Student: Which surface of the target does this antibody Fv cover? Here are the sequences.

The target, an SH3 domain-containing protein from Rotaria: MYSFIVQSLILLLTISATFQADNTVLCFQAAAILKCPSKSCSAIGYVRNEVSYPSDCFVIGKDPGFNSKYYRINLLDGGYGYVNSNYCSGNSYFC

The starting heavy and light chains: VH: QVQLQQSGPRLVRPSQTLSLTCAISGDSSTSKVKLYSWIRQSPSRGLEWLGRTFLKVNLENEYAVSVKSRITVNPDTSRNQFTLQLNSVTPEDTALYYCARIKLPTDSRYFDYWGQGTLVTVSS VL: QSALTQPASVSGSPGQSITISCTGTSSDIGDNDNVTWYQQHPDKAPKVLLYYVNKRPSGVSSRFSGSKSGNTASLTISGLQAEDQADYHCSSLGSENRWVFGGGTKLTVL

Predicted starting complex, target first:
Amino acid sequence: MYSFIVQSLILLLTISATFQADNTVLCFQAAAILKCPSKSCSAIGYVRNEVSYPSDCFVIGKDPGFNSKYYRINLLDGGYGYVNSNYCSGNSYFC
Amino acid sequence: QVQLQQSGPRLVRPSQTLSLTCAISGDSSTSKVKLYSWIRQSPSRGLEWLGRTFLKVNLENEYAVSVKSRITVNPDTSRNQFTLQLNSVTPEDTALYYCARIKLPTDSRYFDYWGQGTLVTVSS
Amino acid sequence: QSALTQPASVSGSPGQSITISCTGTSSDIGDNDNVTWYQQHPDKAPKVLLYYVNKRPSGVSSRFSGSKSGNTASLTISGLQAEDQADYHCSSLGSENRWVFGGGTKLTVL
């Protein structure tokens, strides 16, 4: 009972997010959502190809020899994850 | 079969704007996002990526640092085409210009379909 | 001026194996598996041979193989044939969806 309700809410939010223009990023390739803005950080989730995700801002990552923009993804639990801009694009501001 | 057909002038004078068009046909994919690039080739510098645009969505372009101040790529989803404009050209911009589609396999990207190439000469 | 360094030319005889190198930085090659090889015959657009260091698209001969060690990626062509005479280009996809290319290698089949 609760599993169906939670999955339906997640699906509805995902569908709704794909039609929003601002405060989202569109991911055009599958990629890890990282715990911190560096390719060495642990994966905490994944974005899917052709799906939009809520994101209010971006940061510049700290990888040596790598100048990389990471979108900060708003997670359902109220926390944040980071996805490299190689995989997603959108209208987002510097955090 | 996906085909990219290029058009535009082959001779441009220094300080003017180089302008090319790439028209896409035969791409029946239902993807809501399509990615394309302009690439040029010269004997002295080899292949040089210039920029990337999206069709079907209004997302920001990316440009090579070397041309960023002079380049504009304009997507036109309704005509299924995109253009290159390179301002203030010099003889160093003489090259064979290609448009290309970006293929997105797992973990990688490469150019799978290319236009026929347009040799643009910038004469001083 | 190319971000990636390739030899200008390589030659070999039919049946031999040859290797073409592509050297860059750790960010472009060493720590980056987005390495692609293209073959280009005269008056034609480039055609992909390998992507992600060593993966072959459908229809590409198993005579073409790729590897990477340190900051150098390598394309190996085994059982060299006359039609392999072409230019070969390596590329790497950097941050923010920006590609860099090697200067290209002309392969002559003797």

Tutor: Mostly loops. Numbering each chain sequentially, the heavy chain covers target L26, F28, Q29 and E50, the light chain reaches target K39, and both meet target N86. All structures and binding effects here are computed, and only experiments could confirm them.

Student: What do heavy L104->T and R109->K do in CDR-H3?

Tutor: Together they are predicted to strengthen binding, so this variant becomes the parent for the next round. T104 rests against target Q29, which leucine only grazes. K109 keeps arginine's hydrogen bonds to target Q29 and the N86 backbone, adding packing against F28 and Q29. Light N34 also bonds to target Y87. Neither mutation can be credited alone.

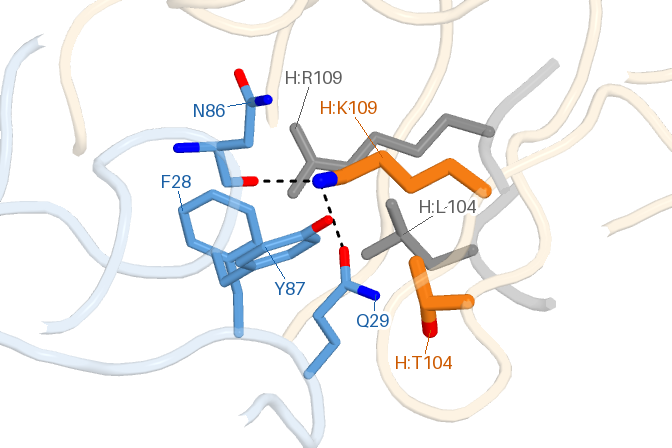
Heavy L104->T and R109->K near target F28, Q29 and N86, with old side chains gray, new ones orange and target residues blue. Throughout, dashed lines are the polar contacts of just the one model drawn; a bond that most other predictions lack is treated as absent in the text.

Student: And light S27->M in CDR-L1?

Tutor: Predicted binding is essentially unchanged, so the parent stays. Serine already lies against target F66, and methionine extends that contact to G65 without evident benefit.

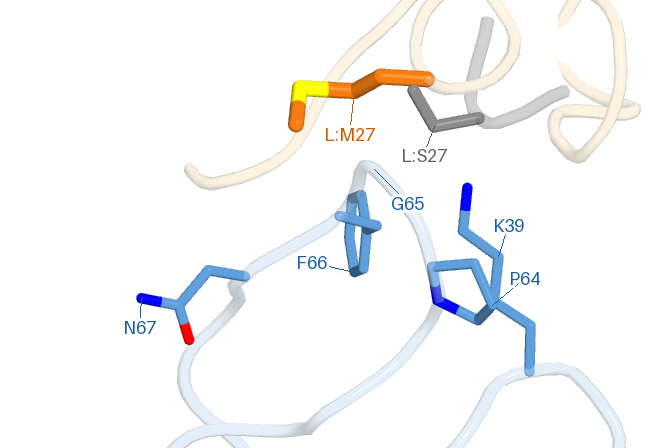
Light S27->M beside target G65 and F66.

Student: What about light E96->N in CDR-L3?

Tutor: Predicted affinity increases greatly, making this the new parent. Glutamate contacts target K69 and hydrogen-bonds to S85 and N86, whereas asparagine leans on F66. Light S95 gains hydrogen bonds to target D63 and N84, and light S27 to the target P64 backbone. The shorter, uncharged side chain may let its neighbors settle more favorably.

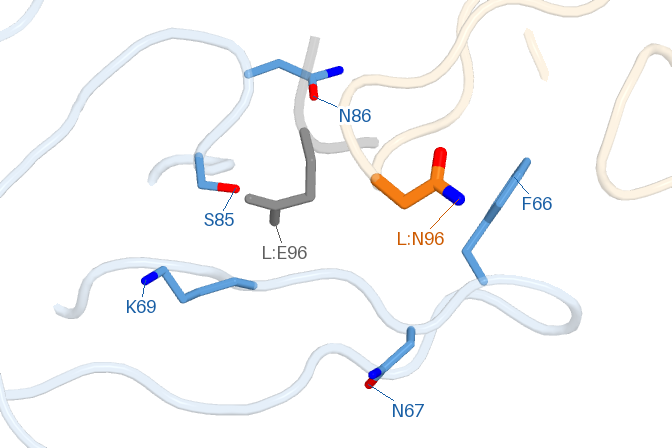
Light E96->N among target F66, K69, S85 and N86.

Student: Next door, how does light S95->Y fare?

Tutor: It is predicted to be neutral and is not kept. Tyrosine retains the backbone bond to target N84 and packs against K39, F66 and N84, but loses the D63 bond. Light S27 and N34 also lose hydrogen bonds, perhaps offsetting the added packing.

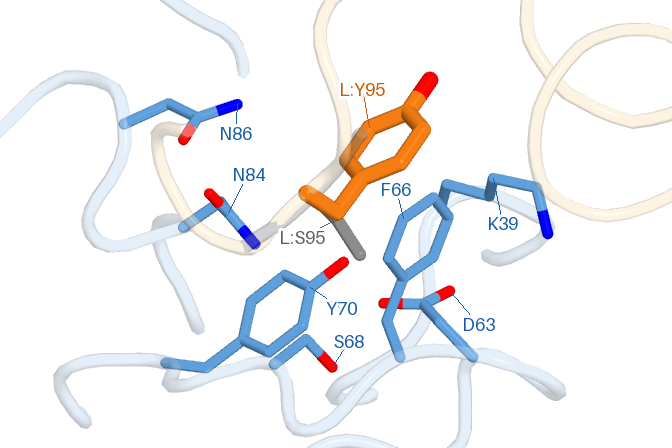
Light S95->Y with target K39, D63, F66 and N84.

Student: Suppose heavy P105->V in CDR-H3 accompanies the reversal, light N96->E?

Tutor: That pair is expected to reduce affinity sharply. Valine preserves proline's backbone bond to target Q29, while glutamate trades target F66 for a backbone bond to N86. Heavy V33 and K109 lose packing. The earlier round at light 96 makes glutamate a suspect, though valine may contribute.

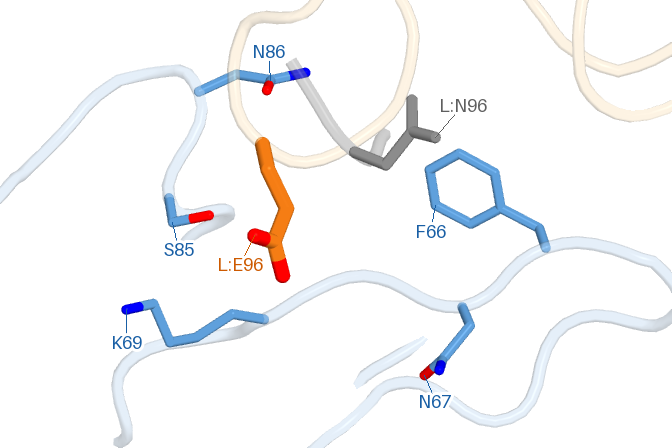
Light N96->E near target F66 and N86.

Student: What happens with light W99->T in CDR-L3?

Tutor: Predicted binding is greatly reduced. Neither residue touches the target consistently, so direct contacts cannot explain it. However, light S95 loses its bonds to target D63 and N84, and light N96 leaves target F66. The bulky tryptophan may support the loop from within.

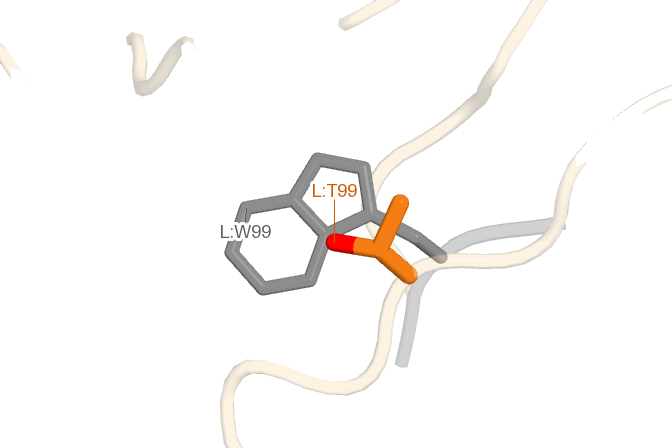
Light W99->T, with no target residue close enough to show.

Student: And heavy T106->L in CDR-H3?

Tutor: It is predicted to be strongly deleterious. Threonine sits against target A30 and Y46. The larger leucine might fit poorly, but the variant cannot be placed reliably, so the cause is uncertain.

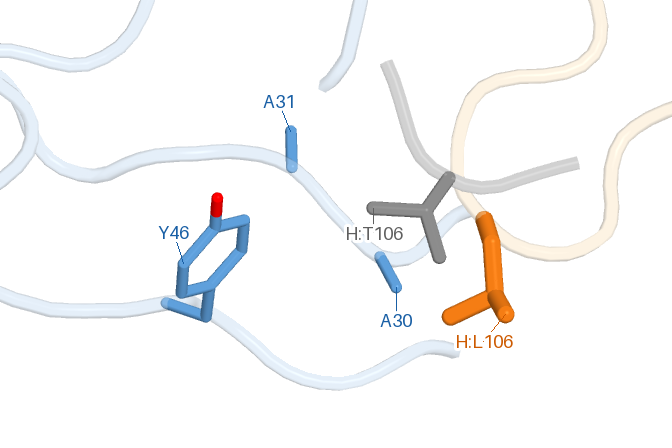
Heavy T106->L overlaid on the parent's pose, near target A30 and Y46.

Student: How about heavy V33->H in CDR-H1 with light S27->L?

Tutor: Predicted affinity decreases. Histidine keeps valine's contact with target F28, reaches L26 and E50, and hydrogen-bonds to N49. Leucine lies against target D63, G65 and F66 but lacks serine's bonds to K39 and P64. Light N97 also loses its bonds to target S85, although light S95 gains a bond to target S68. The polar losses may outweigh the gains, with neither mutation isolated.

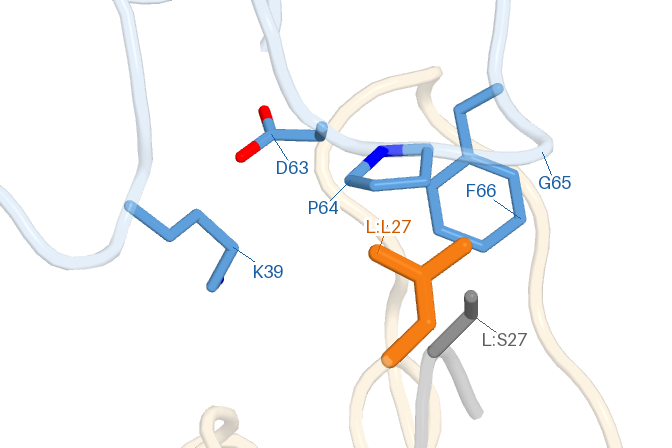
Light S27->L beside target K39, D63, P64, G65 and F66.

Student: What of heavy L59->N in CDR-H2 plus light N32->S in CDR-L1?

Tutor: They are predicted to weaken binding severely. In the parent, heavy L59 rests on target S89, and light N32 only brushes target K39. The variant has no trustworthy placement, so contacts cannot tell us which mutation matters.

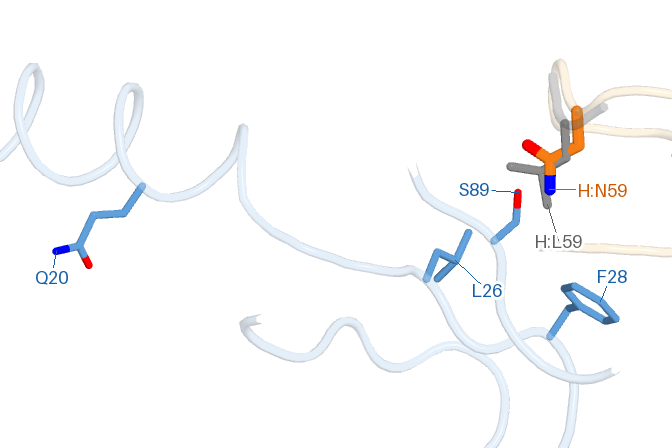
Heavy L59->N near target L26, F28 and S89.

Student: Back in CDR-L3, what does light N97->L do?

Tutor: It is expected to reduce affinity substantially. Leucine keeps the packing and backbone bond with target N86, but asparagine's other hydrogen bonds to S85 and N86 disappear. Leucine is similar in size yet has no amide, suggesting that this spot needs polar groups.

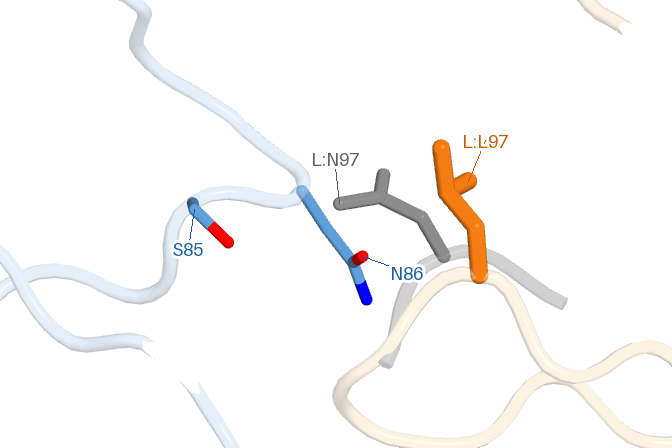
Light N97->L against target S85 and N86.

Student: What if heavy T106->L comes with heavy K109->N?

Tutor: Predicted binding is again greatly reduced. The parent uses these residues to reach target A30, Y46, Q29 and N86, but the variant's pose is too uncertain to compare. T106->L already fares badly alone, so this says little about K109->N.

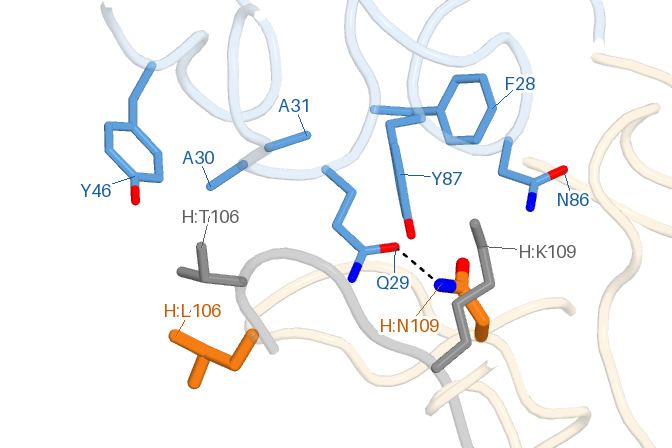
Heavy T106->L and K109->N with target Q29, A30, Y46 and N86.

Student: And heavy P105->H with light L93->S in CDR-L3?

Tutor: The combination is predicted to be highly deleterious. Histidine keeps the backbone bond to target Q29, while serine loses leucine's faint contact with target N86. Heavy T106 leaves target A30 and Y46, and heavy V33 moves from target F28 to L26. The heavy loops may shift, through either mutation.

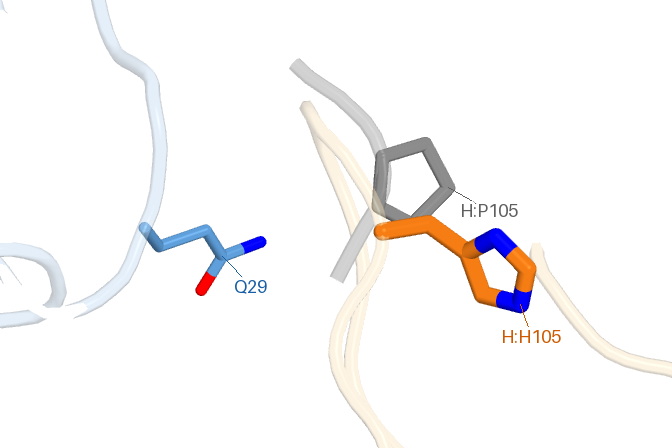
Heavy P105->H beside target Q29.

Student: How does heavy P105->D fare alone?

Tutor: Predicted affinity decreases steeply. The backbone bond to target Q29 survives, yet light S27 and S95 lose bonds to target P64, D63 and N84. Every replacement tried here keeps that Q29 bond and still appears in a much poorer design, so proline's rigidity may be what matters.

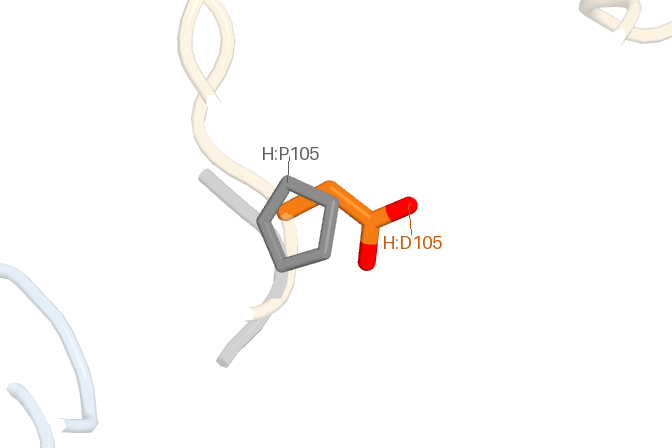
Heavy P105->D, with no target residue near enough to draw.

Student: What about heavy K32->R in CDR-H1?

Tutor: Predicted binding is about the same, and lysine stays. Both residues pack against target E50 and bond to it through their backbone. Arginine adds a salt bridge and a bond to E50's backbone, but the cost of taking charged groups out of water may cancel the gain.

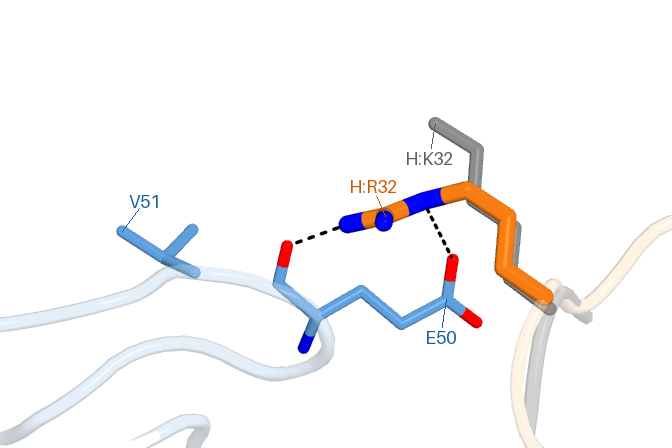
Heavy K32->R near target E50 and V51.

Student: And heavy K109->N with light S95->R?

Tutor: This pair is predicted to weaken binding markedly. Asparagine still hydrogen-bonds to target Q29 but loses lysine's packing there and its bond to the N86 backbone. Arginine replaces serine's hydrogen bond to target D63 with a salt bridge and adds packing, while light S27 and N97 lose bonds to target K39 and N86. Either lost reach or added bulk could be responsible.

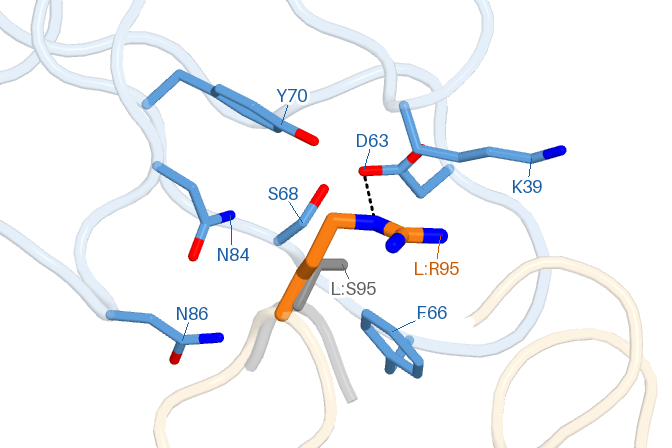
Light S95->R among target K39, D63, F66 and N84.

Student: What does heavy S108->G do in CDR-H3?

Tutor: It is expected to enhance affinity and is carried forward. The backbone bond to target Q29 remains, and heavy V57 gains contact with target L26, although heavy T106 leaves target A30 and Y46 and heavy D107 loses its backbone bond to A30. These contacts do not clearly explain the gain; glycine may allow a less strained turn.

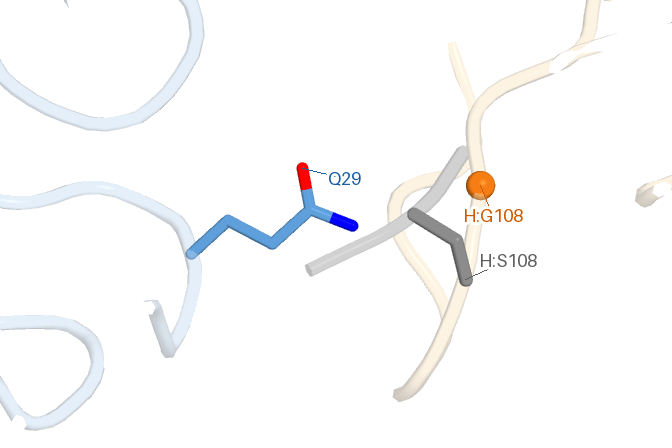
Heavy S108->G beside target Q29.

Student: Which design comes out best overall?

Tutor: The one combining heavy L104->T, S108->G and R109->K with light E96->N. Its predicted binding is greatly improved over the start, and its interface is modelled with confidence.

Its sequences are: VH: QVQLQQSGPRLVRPSQTLSLTCAISGDSSTSKVKLYSWIRQSPSRGLEWLGRTFLKVNLENEYAVSVKSRITVNPDTSRNQFTLQLNSVTPEDTALYYCARIKTPTDGKYFDYWGQGTLVTVSS VL: QSALTQPASVSGSPGQSITISCTGTSSDIGDNDNVTWYQQHPDKAPKVLLYYVNKRPSGVSSRFSGSKSGNTASLTISGLQAEDQADYHCSSLGSNNRWVFGGGTKLTVL

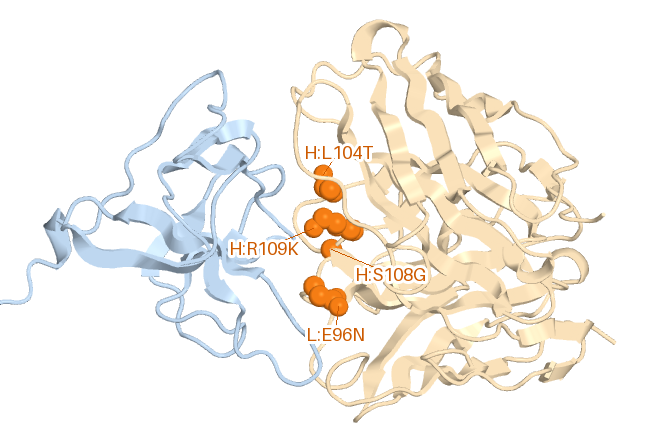
The whole final complex, with the target pale blue, the binder pale orange and side chains that differ from the start as orange spheres.

Student: So what does this target want from a binder?

Tutor: On the heavy chain, the predictions favor hydrophobic V33, L35 and F54 around target F28, V57 against target L26, and K32 and E60 facing the oppositely charged target E50 and K69. Target Q29 is held by heavy T104, the backbones of rigid P105 and flexible G108, and the long K109, which also reaches target N86.

On the light chain, they favor small polar residues: S27 and N96 against target F66, S95 bonding to target D63 and N84, and N97 bonding to target S85 and N86.

They argue against glutamate at light 96, leucine at light 97 or heavy 106, threonine in place of light W99, and replacing heavy P105. Larger side chains at light 27, light 95 and heavy 32 add local contacts without improving predicted affinity, so judge each mutation by what happens across the whole interface.